Client: A tyrosine sits on a helix of the cell division protein SepF from Acholeplasmataceae, next to a strand that a binder can pair with. That is my target site, and my binder is a nanobody.

The target sequence: MARKGFKFTEYKDLTGKQKKKSRSLLTSYDRMKYYTVSYGTEAEIFDIANFVLSGRPVLANFNDIPSKEANQMLSFLAGVVYATEGEICQISDTLFLFARKEEYEDGSLYQYIQDTK

The starting nanobody: QVQLQESGGGLVQPGGSLRLSCAASGSTSGIDTMGWYRQAPGKQREQVATITIGGDIKYADSVKGRFTISRDNAKNTVYLQMNSLKPEDTAVYYCNALEVLSRVFRRLSWGQGTQVTVSS

Folding the sequences together gives this model.
């Protein structure tokens, strides 16, 4: 399992030090976007997909839409997540975490999943 | 979906022992990791111990040497043996399971919790 609760790997090729002025030391959990789905539209699907593709995990809440529309969105987003070798984790009945493979590498998302309630 | 049922909680004196059980039922074939977590009033939930299907175990530092997690795959049950209990161990103890549903999909399931109270 990737390191839990640890900082992501830092590198020096940009500024020659462990920390960067132009680059945050934020974990994948720190960059996570909470997204409430209001209508189940294509625009909302694309919002979630674009966050994921840009390297931000998305915690999406489907509580406000019918399960039929939520399942359609999940089917599309499963394709996006599959293409990036990522995972979708159902945290609760209506709460889903979407992230690319790379965002799981620092362990912070796995720690969040284990600590959620 | 997996359903989780904890049992074995109760009131115990400091230095005592308890054994918690968590039985999984329903569609259990996808369960990878099971674990024990606890939440004291006013505190965040914390990991106590986890065990993977392959037998890899992890403990919180605060319980190492006192608590033992084990798993009976035939019964789909995870156990937490808690020895040398302290008042600081007082909390609601929750079982969870992480299912691998497919290459893409995971699902987290939680039990309802069982109260452990350590006091004179």
């Amino acid at each position: 399992m990737a390191r839990k609760g640890f900082k992501f790997t830092e590198y020096k090729d940009l500024t020659g030090k462990q920390k960067k002025k132009s680059r945050s030391l934020l974990t994948s959990y720190d960059r996570m976007k909470y997204y409430t789905v209001s209508y189940g539209t294509e625009a909302e699907i694309f919002d979630i997909a674009n966050f994921v593709l840009s390297g931000r995990p998305v915690l999406a809440n489907f509580n406000d839409i019918p399960s039929k529309e939520a399942n359609q969105m999940l089917s599309f987003l499963a394709g996006v997540v599959y293409a990036t070798e990522g995972e979708i984790c159902q945290i609760s009945d209506t709460l889903f975490l979407f992230a690319r493979k790379e965002e799981y590498e620092d362990g912070s998302l796995y720690q969040y999943i284990q600590d959620t309630k | 979906q997996v359903q989780l049922q904890e049992s074995g909680g109760g009131l115990v004196q400091p230095g005592g022992s308890l054994r918690l059980s968590c039985a999984a039922s329903g569609s259990t074939s996808g369960i990878d990791t099971m674990g024990w977590y606890r939440q004291a009033p006013g505190k965040q939930r914390e990991q106590v111990a986890t065990i993977t299907i392959g037998g890899d175990i992890k403990y919180a530092d605060s319980v190492k040497g006192r608590f033992t997690i084990s798993r009976d795959n035939a019964k789909n049950t995870v156990y937490l043996q808690m020895n040398s209990l302290k008042p600081e161990d007082t909390a609601v103890y929750y079982c969870n399971a992480l299912e691998v549903l497919s290459r893409v999909f995971r699902r987290l399931s939680w039990g309802q919790g069982t109260q452990v109270t350590v006091s004179s």

Consultant: All structures and outcomes here are computed predictions of the interface, with no experiment behind them. Numbering is sequential along each chain and follows no antibody scheme.

That tyrosine is target Y82, and binder R103 and V104 rest against it. The binder's CDR3 loop runs along the target strand, with V104, R106 and L108 making backbone hydrogen bonds to target I88 and Q90. Binder R106 also forms a salt bridge with target E87, while framework residues Y37, R45 and W110 meet the target's C-terminal end.

Client: Consider K58Y/L98V in the binder. Does it raise, lower, or preserve binding?

Consultant: It lowers predicted binding, so the start remains the running best. Binder K58 has no steady partner, and L98 only grazes target C89 and I113. The variant cannot be placed reliably, and those sparse contacts don't explain why.

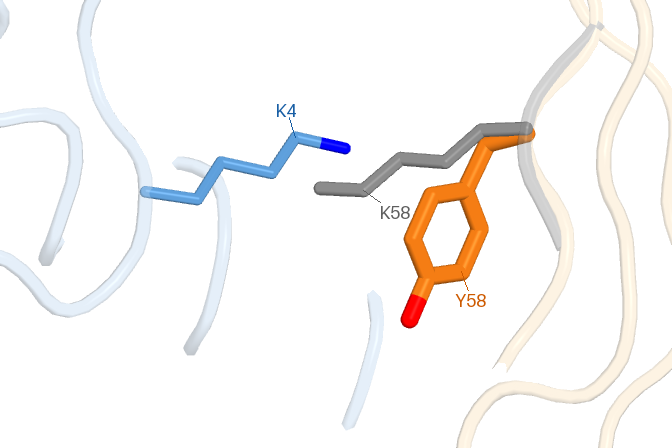
K58Y overlaid on the earlier pose near target K4, with the old side chain gray, the new one orange and target residues blue. These views use one predicted model apiece and draw its polar contacts as dashes; the discussion ignores those that don't recur across predictions.

Client: I'm worried R103N/R107K/L108I might wreck binding. Should I be?

Consultant: Yes, binding is predicted to worsen. Binder R103 leans on target Y82, while R107 and the L108 backbone engage target Q90. No dependable pose emerges afterwards. The strand pairing may be disturbed, but no single mutation can be blamed.

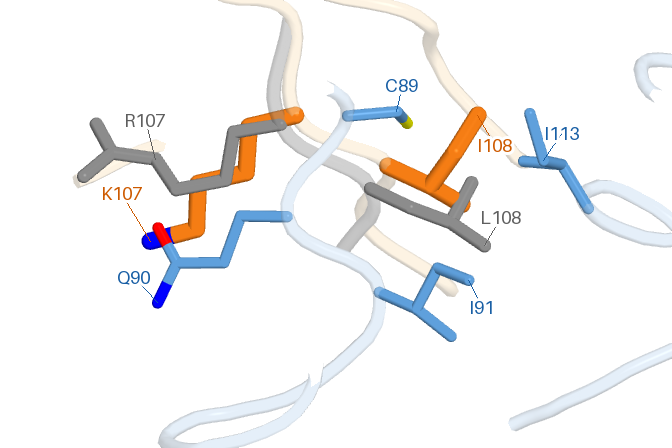
L108I and R107K beside target C89, Q90, I91 and I113.

Client: Is T33F/I57T better, worse, or the same as the running best?

Consultant: Better in the prediction, and it becomes the running best. In CDR1, T33 has no steady contact, whereas F33 lies against target I113 and Q114. Binder position 57 stays off the target either way. The larger ring plausibly covers helix surface that threonine cannot reach, though the mutations are not tested apart.

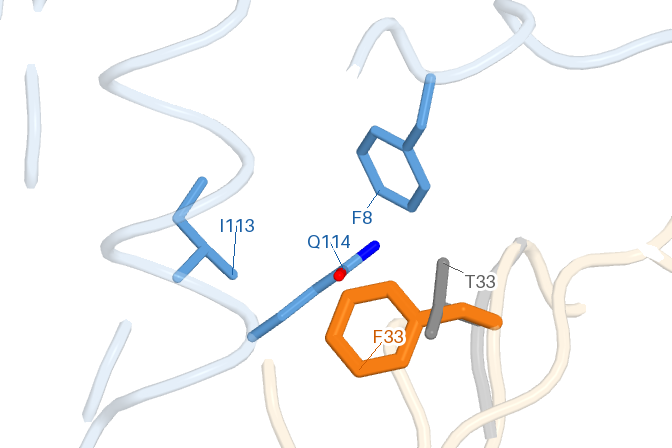
T33F near target F8, I113 and Q114, with the old binder laid onto the new pose.

Client: Would T52N/V104I/R106K likely compromise the binder's hold?

Consultant: Unlikely; the modelled hold tightens, and all three carry forward as the running best. The pose shifts. Binder K106 keeps the backbone pairing and the salt bridge to target E87, adds a hydrogen bond to target Y110, and avoids arginine's close approach to the like-charged target R3. Binder I104 still meets target A78 and Y82 but gives up packing against V81 and I88, while binder N52 makes no steady contact. Lysine offers the clearest explanation, but that is an inference.

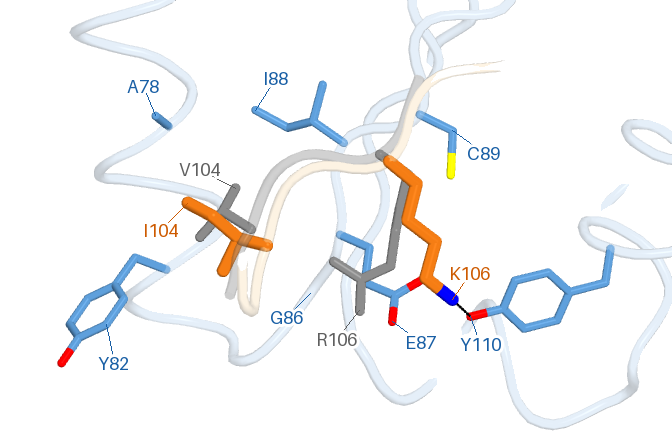
R106K and V104I among target A78, Y82, E87, I88 and Y110.

Client: Categorise G30S/F33R/K106R: affinity-enhancing, affinity-reducing, or affinity-neutral.

Consultant: Strongly affinity-reducing, as computed. Where F33 covers target I113 and Q114, R33 merely brushes Q114. Binder R106 keeps the salt bridge but lacks the bond to target Y110, and binder position 30 stays out of contact. The pose moves, bringing binder R45 against target K117, which apparently cannot offset those losses.

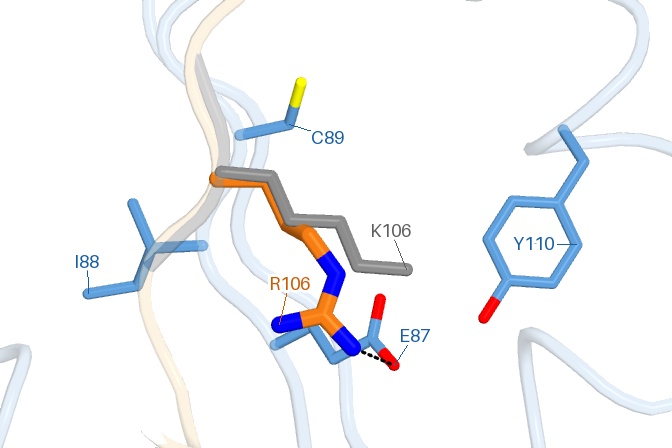
K106R beside target E87, I88, C89 and Y110.

Client: Tell me plainly whether T50I/L108E helps or harms binding.

Consultant: It harms predicted binding badly, leaving no trustworthy pose. In the running best, T50 only skims target Q114, while L108 pairs with target Q90 and rests on I91. Putting a carboxylate against that nonpolar side chain is probably costly, although T50I may contribute.

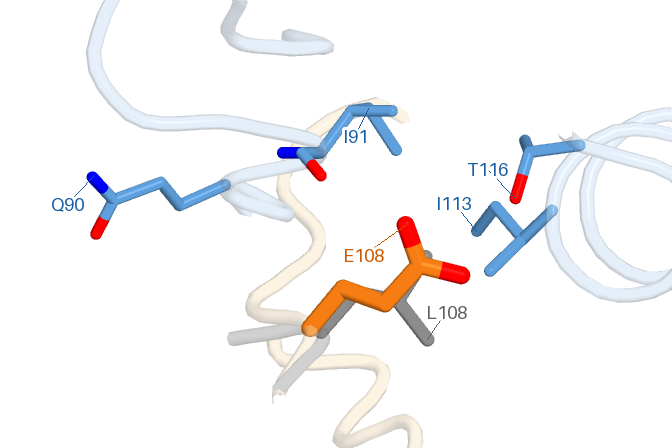
L108E overlaid on the earlier pose near target Q90, I91, I113 and T116.

Client: Consider R103K/F105Y. Does it raise, lower, or preserve binding?

Consultant: It roughly preserves predicted binding, so the running best stands. Binder K103 loses arginine's contact with target Y82. Binder Y105 keeps target I88, trades A78 for Q90 and F96, and hydrogen-bonds to Q90. The gains and losses may cancel, or each may matter little.

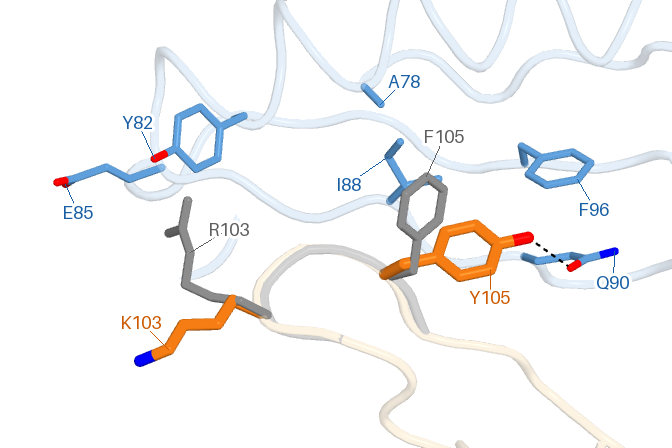
F105Y and R103K among target A78, Y82, I88, Q90 and F96.

Client: Should I worry that F105Y/L108I might wreck binding?

Consultant: Yes, it is predicted to worsen greatly. Here Y105 keeps phenylalanine's contacts with target A78 and I88, and I108 adds target I113 to leucine's contacts. But the pose shifts, and binder K106 loses its packing against target E87 and its bond to Y110. Since F105Y is tolerated alongside R103K, suspicion falls on isoleucine, whose branch near the backbone may alter how the strands meet.

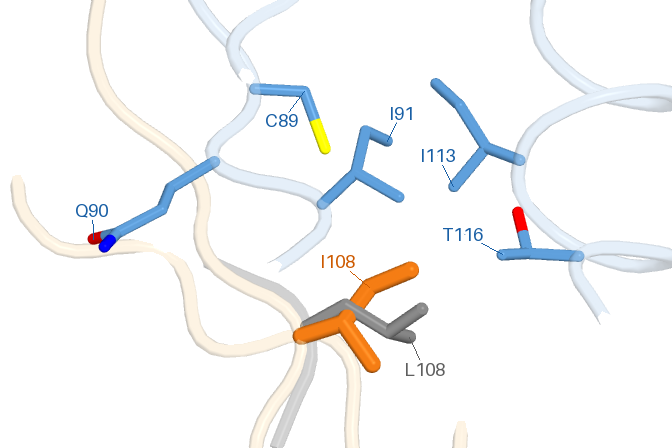
L108I beside target C89, Q90, I91 and I113.

Client: Is K58Y/R103Y/R107N better, worse, or the same as the running best?

Consultant: Far worse by prediction, with no credible placement. In the running best, K58 hydrogen-bonds to target Q111 and forms a salt bridge with D115, while the arginines at binder 103 and 107 touch target Y82 and Q90. Replacing all these long, positive side chains together may remove too much support.

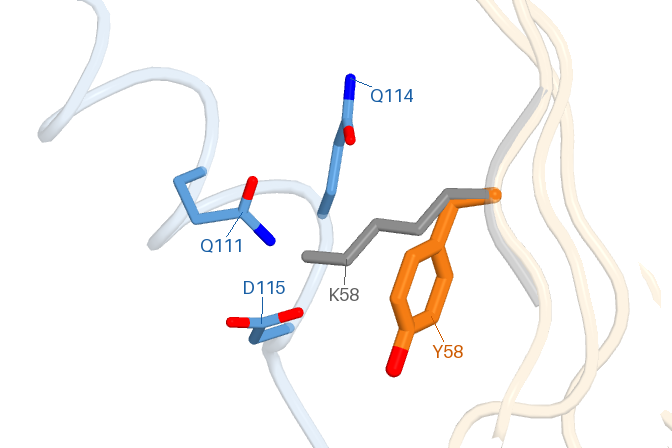
K58Y overlaid on the earlier pose near target Q111, Q114 and D115.

Client: Would K106Y/L108G likely compromise the hold?

Consultant: Yes, severely in the model, and the pose becomes uncertain. Tyrosine cannot replace the charge that binder K106 offers target E87. Glycine has no side chain to lay against target I91, and its flexibility tends to destabilise strands. Either could undermine the pairing.

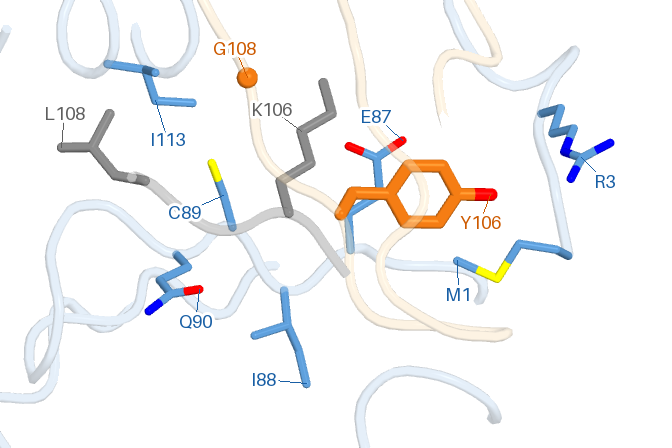
K106Y and L108G near target R3, E87, C89, Q90 and I113.

Client: How would you categorise the effect of F33I/N52S/K106R on affinity?

Consultant: As sharply reducing the expected affinity. The pose shifts, and I33 meets target F8 in place of I113 and Q114. Binder R106 keeps the salt bridge but loses the bond to target Y110, and both it and binder L98 pick up target F6. Binder position 52 remains uninvolved. These contacts near the target's N-terminus seem poor substitutes for the helix.

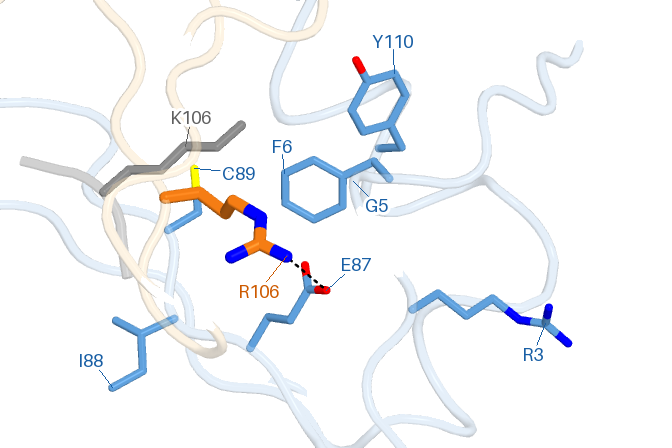
K106R among target R3, F6, E87, C89 and Y110.

Client: Plainly, does K58N/I104H/K106L help or harm?

Consultant: It harms modelled binding greatly, and no reliable pose remains. The lysines that pair with target D115 and E87 both disappear, and a polar ring replaces isoleucine against target A78 and Y82. Any of these could be responsible.

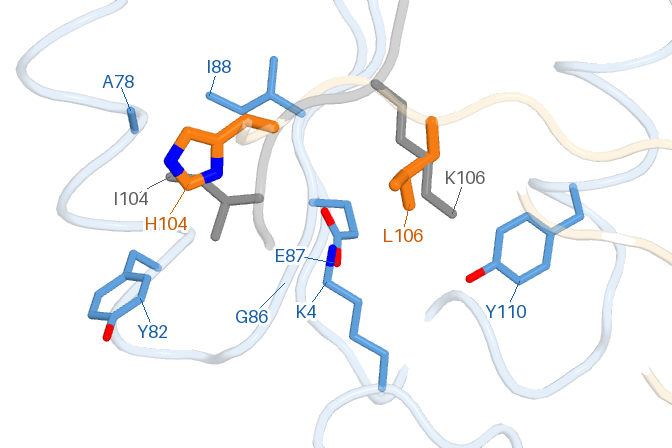
K106L and I104H near target A78, Y82, E87, I88 and Y110.

Client: Consider F33N/T50Q. Does binding rise, fall, or hold?

Consultant: It is predicted to fall a long way. Binder Q50 gains a hydrogen bond to target Q114, but N33 leaves target I113 and Q114 for F6 and F8. As the pose moves, binder D32 engages target G5 and F6, and binder K106 loses its bond to target Y110. Again, new N-terminal contacts accompany a poorer design, perhaps because the phenyl ring no longer sits on the helix.

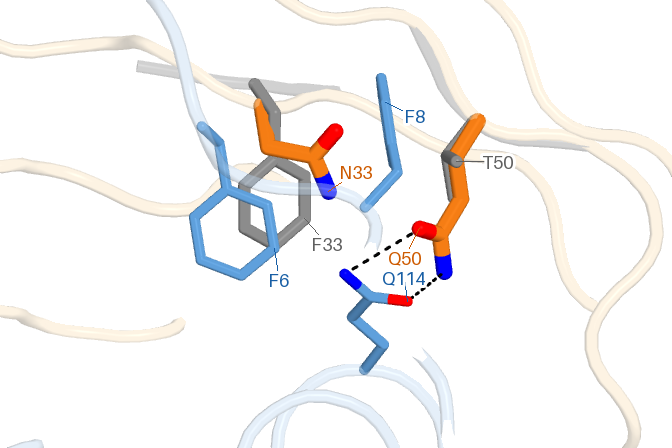
F33N and T50Q near target F6, F8 and Q114, with the old binder laid onto the new pose.

Client: I'm worried about R103F/F105D. Should I be?

Consultant: Yes, binding is predicted to worsen greatly, with no convincing pose. Binder F105 sits against target A78 and I88, a nonpolar patch that would poorly repay aspartate for shedding its water. That seems the likelier problem, though R103F also changes the contact with target Y82.

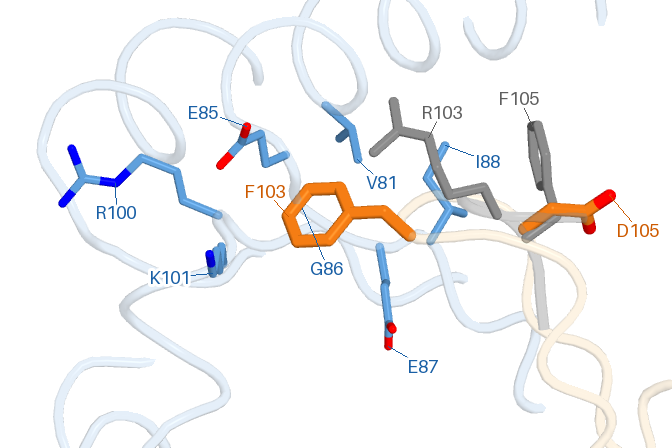
R103F and F105D overlaid on the earlier pose near target V81, E85, E87 and I88.

Client: Is R103N/L108Y better, worse, or the same?

Consultant: Far worse as computed, and its placement is unresolved. Asparagine may be too short to reach target Y82 as arginine does, and tyrosine may fit poorly into leucine's place beside target I91. This design cannot separate the two.

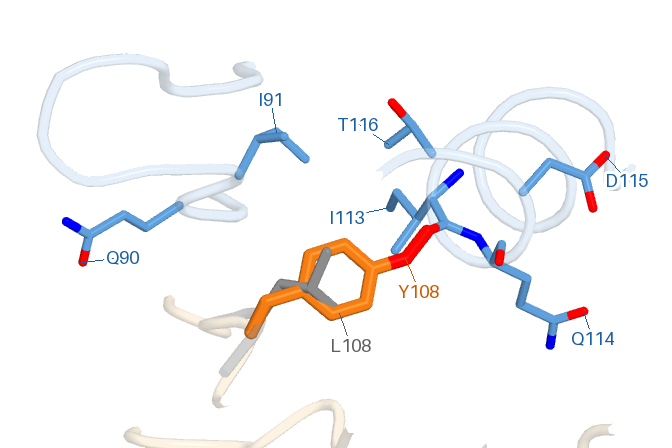
L108Y beside target Q90, I91, I113 and Q114.

Client: Would F33Y/R103K/I104F likely compromise the hold?

Consultant: Yes, the predicted hold weakens greatly. Binder Y33 retains target Q114 but loses I113, and binder K103 leaves target Y82. Binder F104 keeps isoleucine's partners, yet the pose shifts and binder K106 comes off target C89. R103K appears earlier in a neutral design, so I suspect the added hydroxyl at 33 or the bulk at 104.

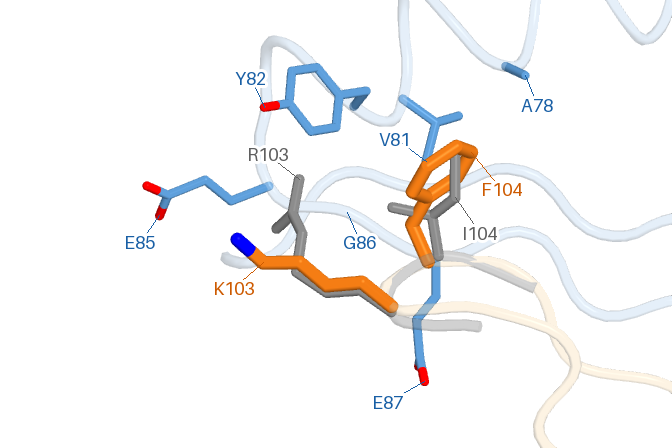
I104F and R103K near target A78, V81, Y82 and E85.

Client: Categorise R103F/I104V: enhancing, reducing, or neutral.

Consultant: Affinity-reducing in the prediction. The pose shifts, but F103 still touches target Y82, and V104 adds packing against target V81 and I88. The contacts don't account for the decline.

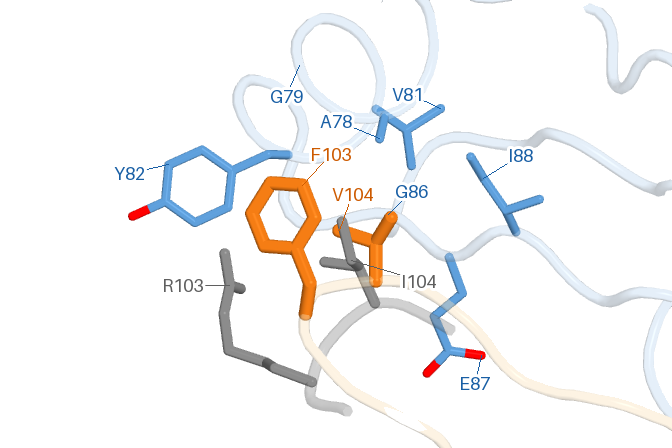
I104V and R103F among target A78, V81, Y82 and I88.

Client: Tell me plainly whether K58Q/I104L helps or harms.

Consultant: It helps predicted binding and becomes the running best. In a shifted pose, L104 keeps the backbone bond and packs against target V81 and I88 as well as A78 and Y82. Binder Q58 keeps the hydrogen bond to target Q111 without the salt bridge to D115. Valine reaches the same residues as leucine, so any benefit at 104 presumably lies in the finer fit, and K58Q may share the credit.

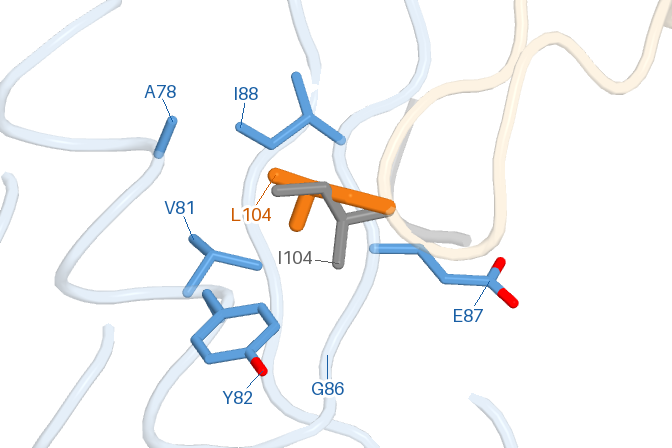
I104L among target A78, V81, Y82 and I88.

Client: Consider T50R/K106Y. Does it raise, lower, or preserve binding?

Consultant: It lowers expected binding steeply, with no dependable pose. In the running best, T50 hydrogen-bonds to target Q114, where arginine may be too large. Tyrosine at binder 106 again removes the charge facing target E87.

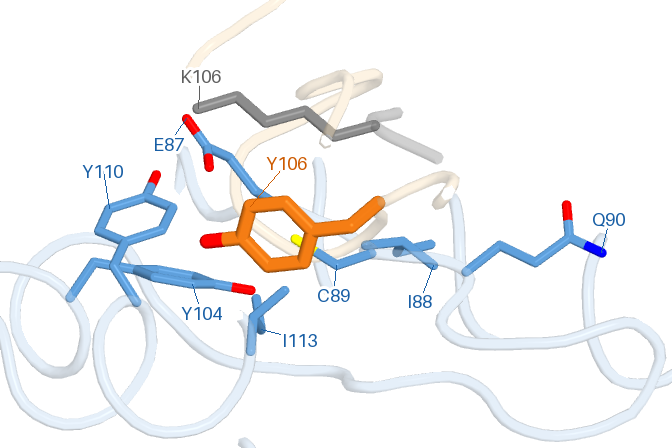
K106Y overlaid on the earlier pose near target E87, C89, Q90 and Y110.

Client: Which design comes out best overall?

Consultant: The one carrying T33F/T52N/I57T/K58Q/V104L/R106K. It is predicted to bind far better than the start, with a confidently modelled interface.

Its sequence: QVQLQESGGGLVQPGGSLRLSCAASGSTSGIDFMGWYRQAPGKQREQVATINIGGDTQYADSVKGRFTISRDNAKNTVYLQMNSLKPEDTAVYYCNALEVLSRLFKRLSWGQGTQVTVSS

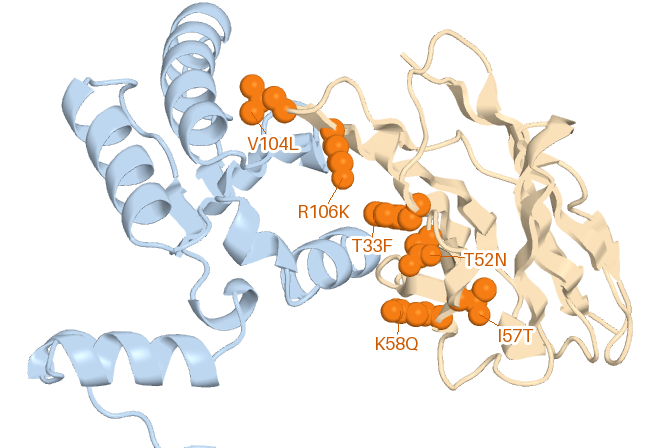
The final complex, with the target pale blue, the binder pale orange and side chains that differ from the start as orange spheres.

Client: So what does this target want from a binder?

Consultant: The predictions favor a CDR3 whose backbone at 104, 106 and 108 pairs with target I88 and Q90. Side-chain preferences are inferred, since the mutations come in groups. Binder 104 suits a medium aliphatic residue, leucine in the best design, against target A78, V81, Y82 and I88. Binder 106 suits a positive charge facing target E87, preferably lysine, which also bonds to target Y110. Binder 108 suits leucine beside target I91 and I113; every design replacing it fares worse.

Around that core, they favor phenylalanine at binder 33 against target I113 and Q114, an aromatic ring at binder 105 over target I88, and polar partners for target Q114 and Q111, such as binder T50 and Q58. They disfavor acids at binder 105 or 108, rings at 104, uncharged residues at 106, and trading contact with the target's C-terminal helix for its N-terminal stretch.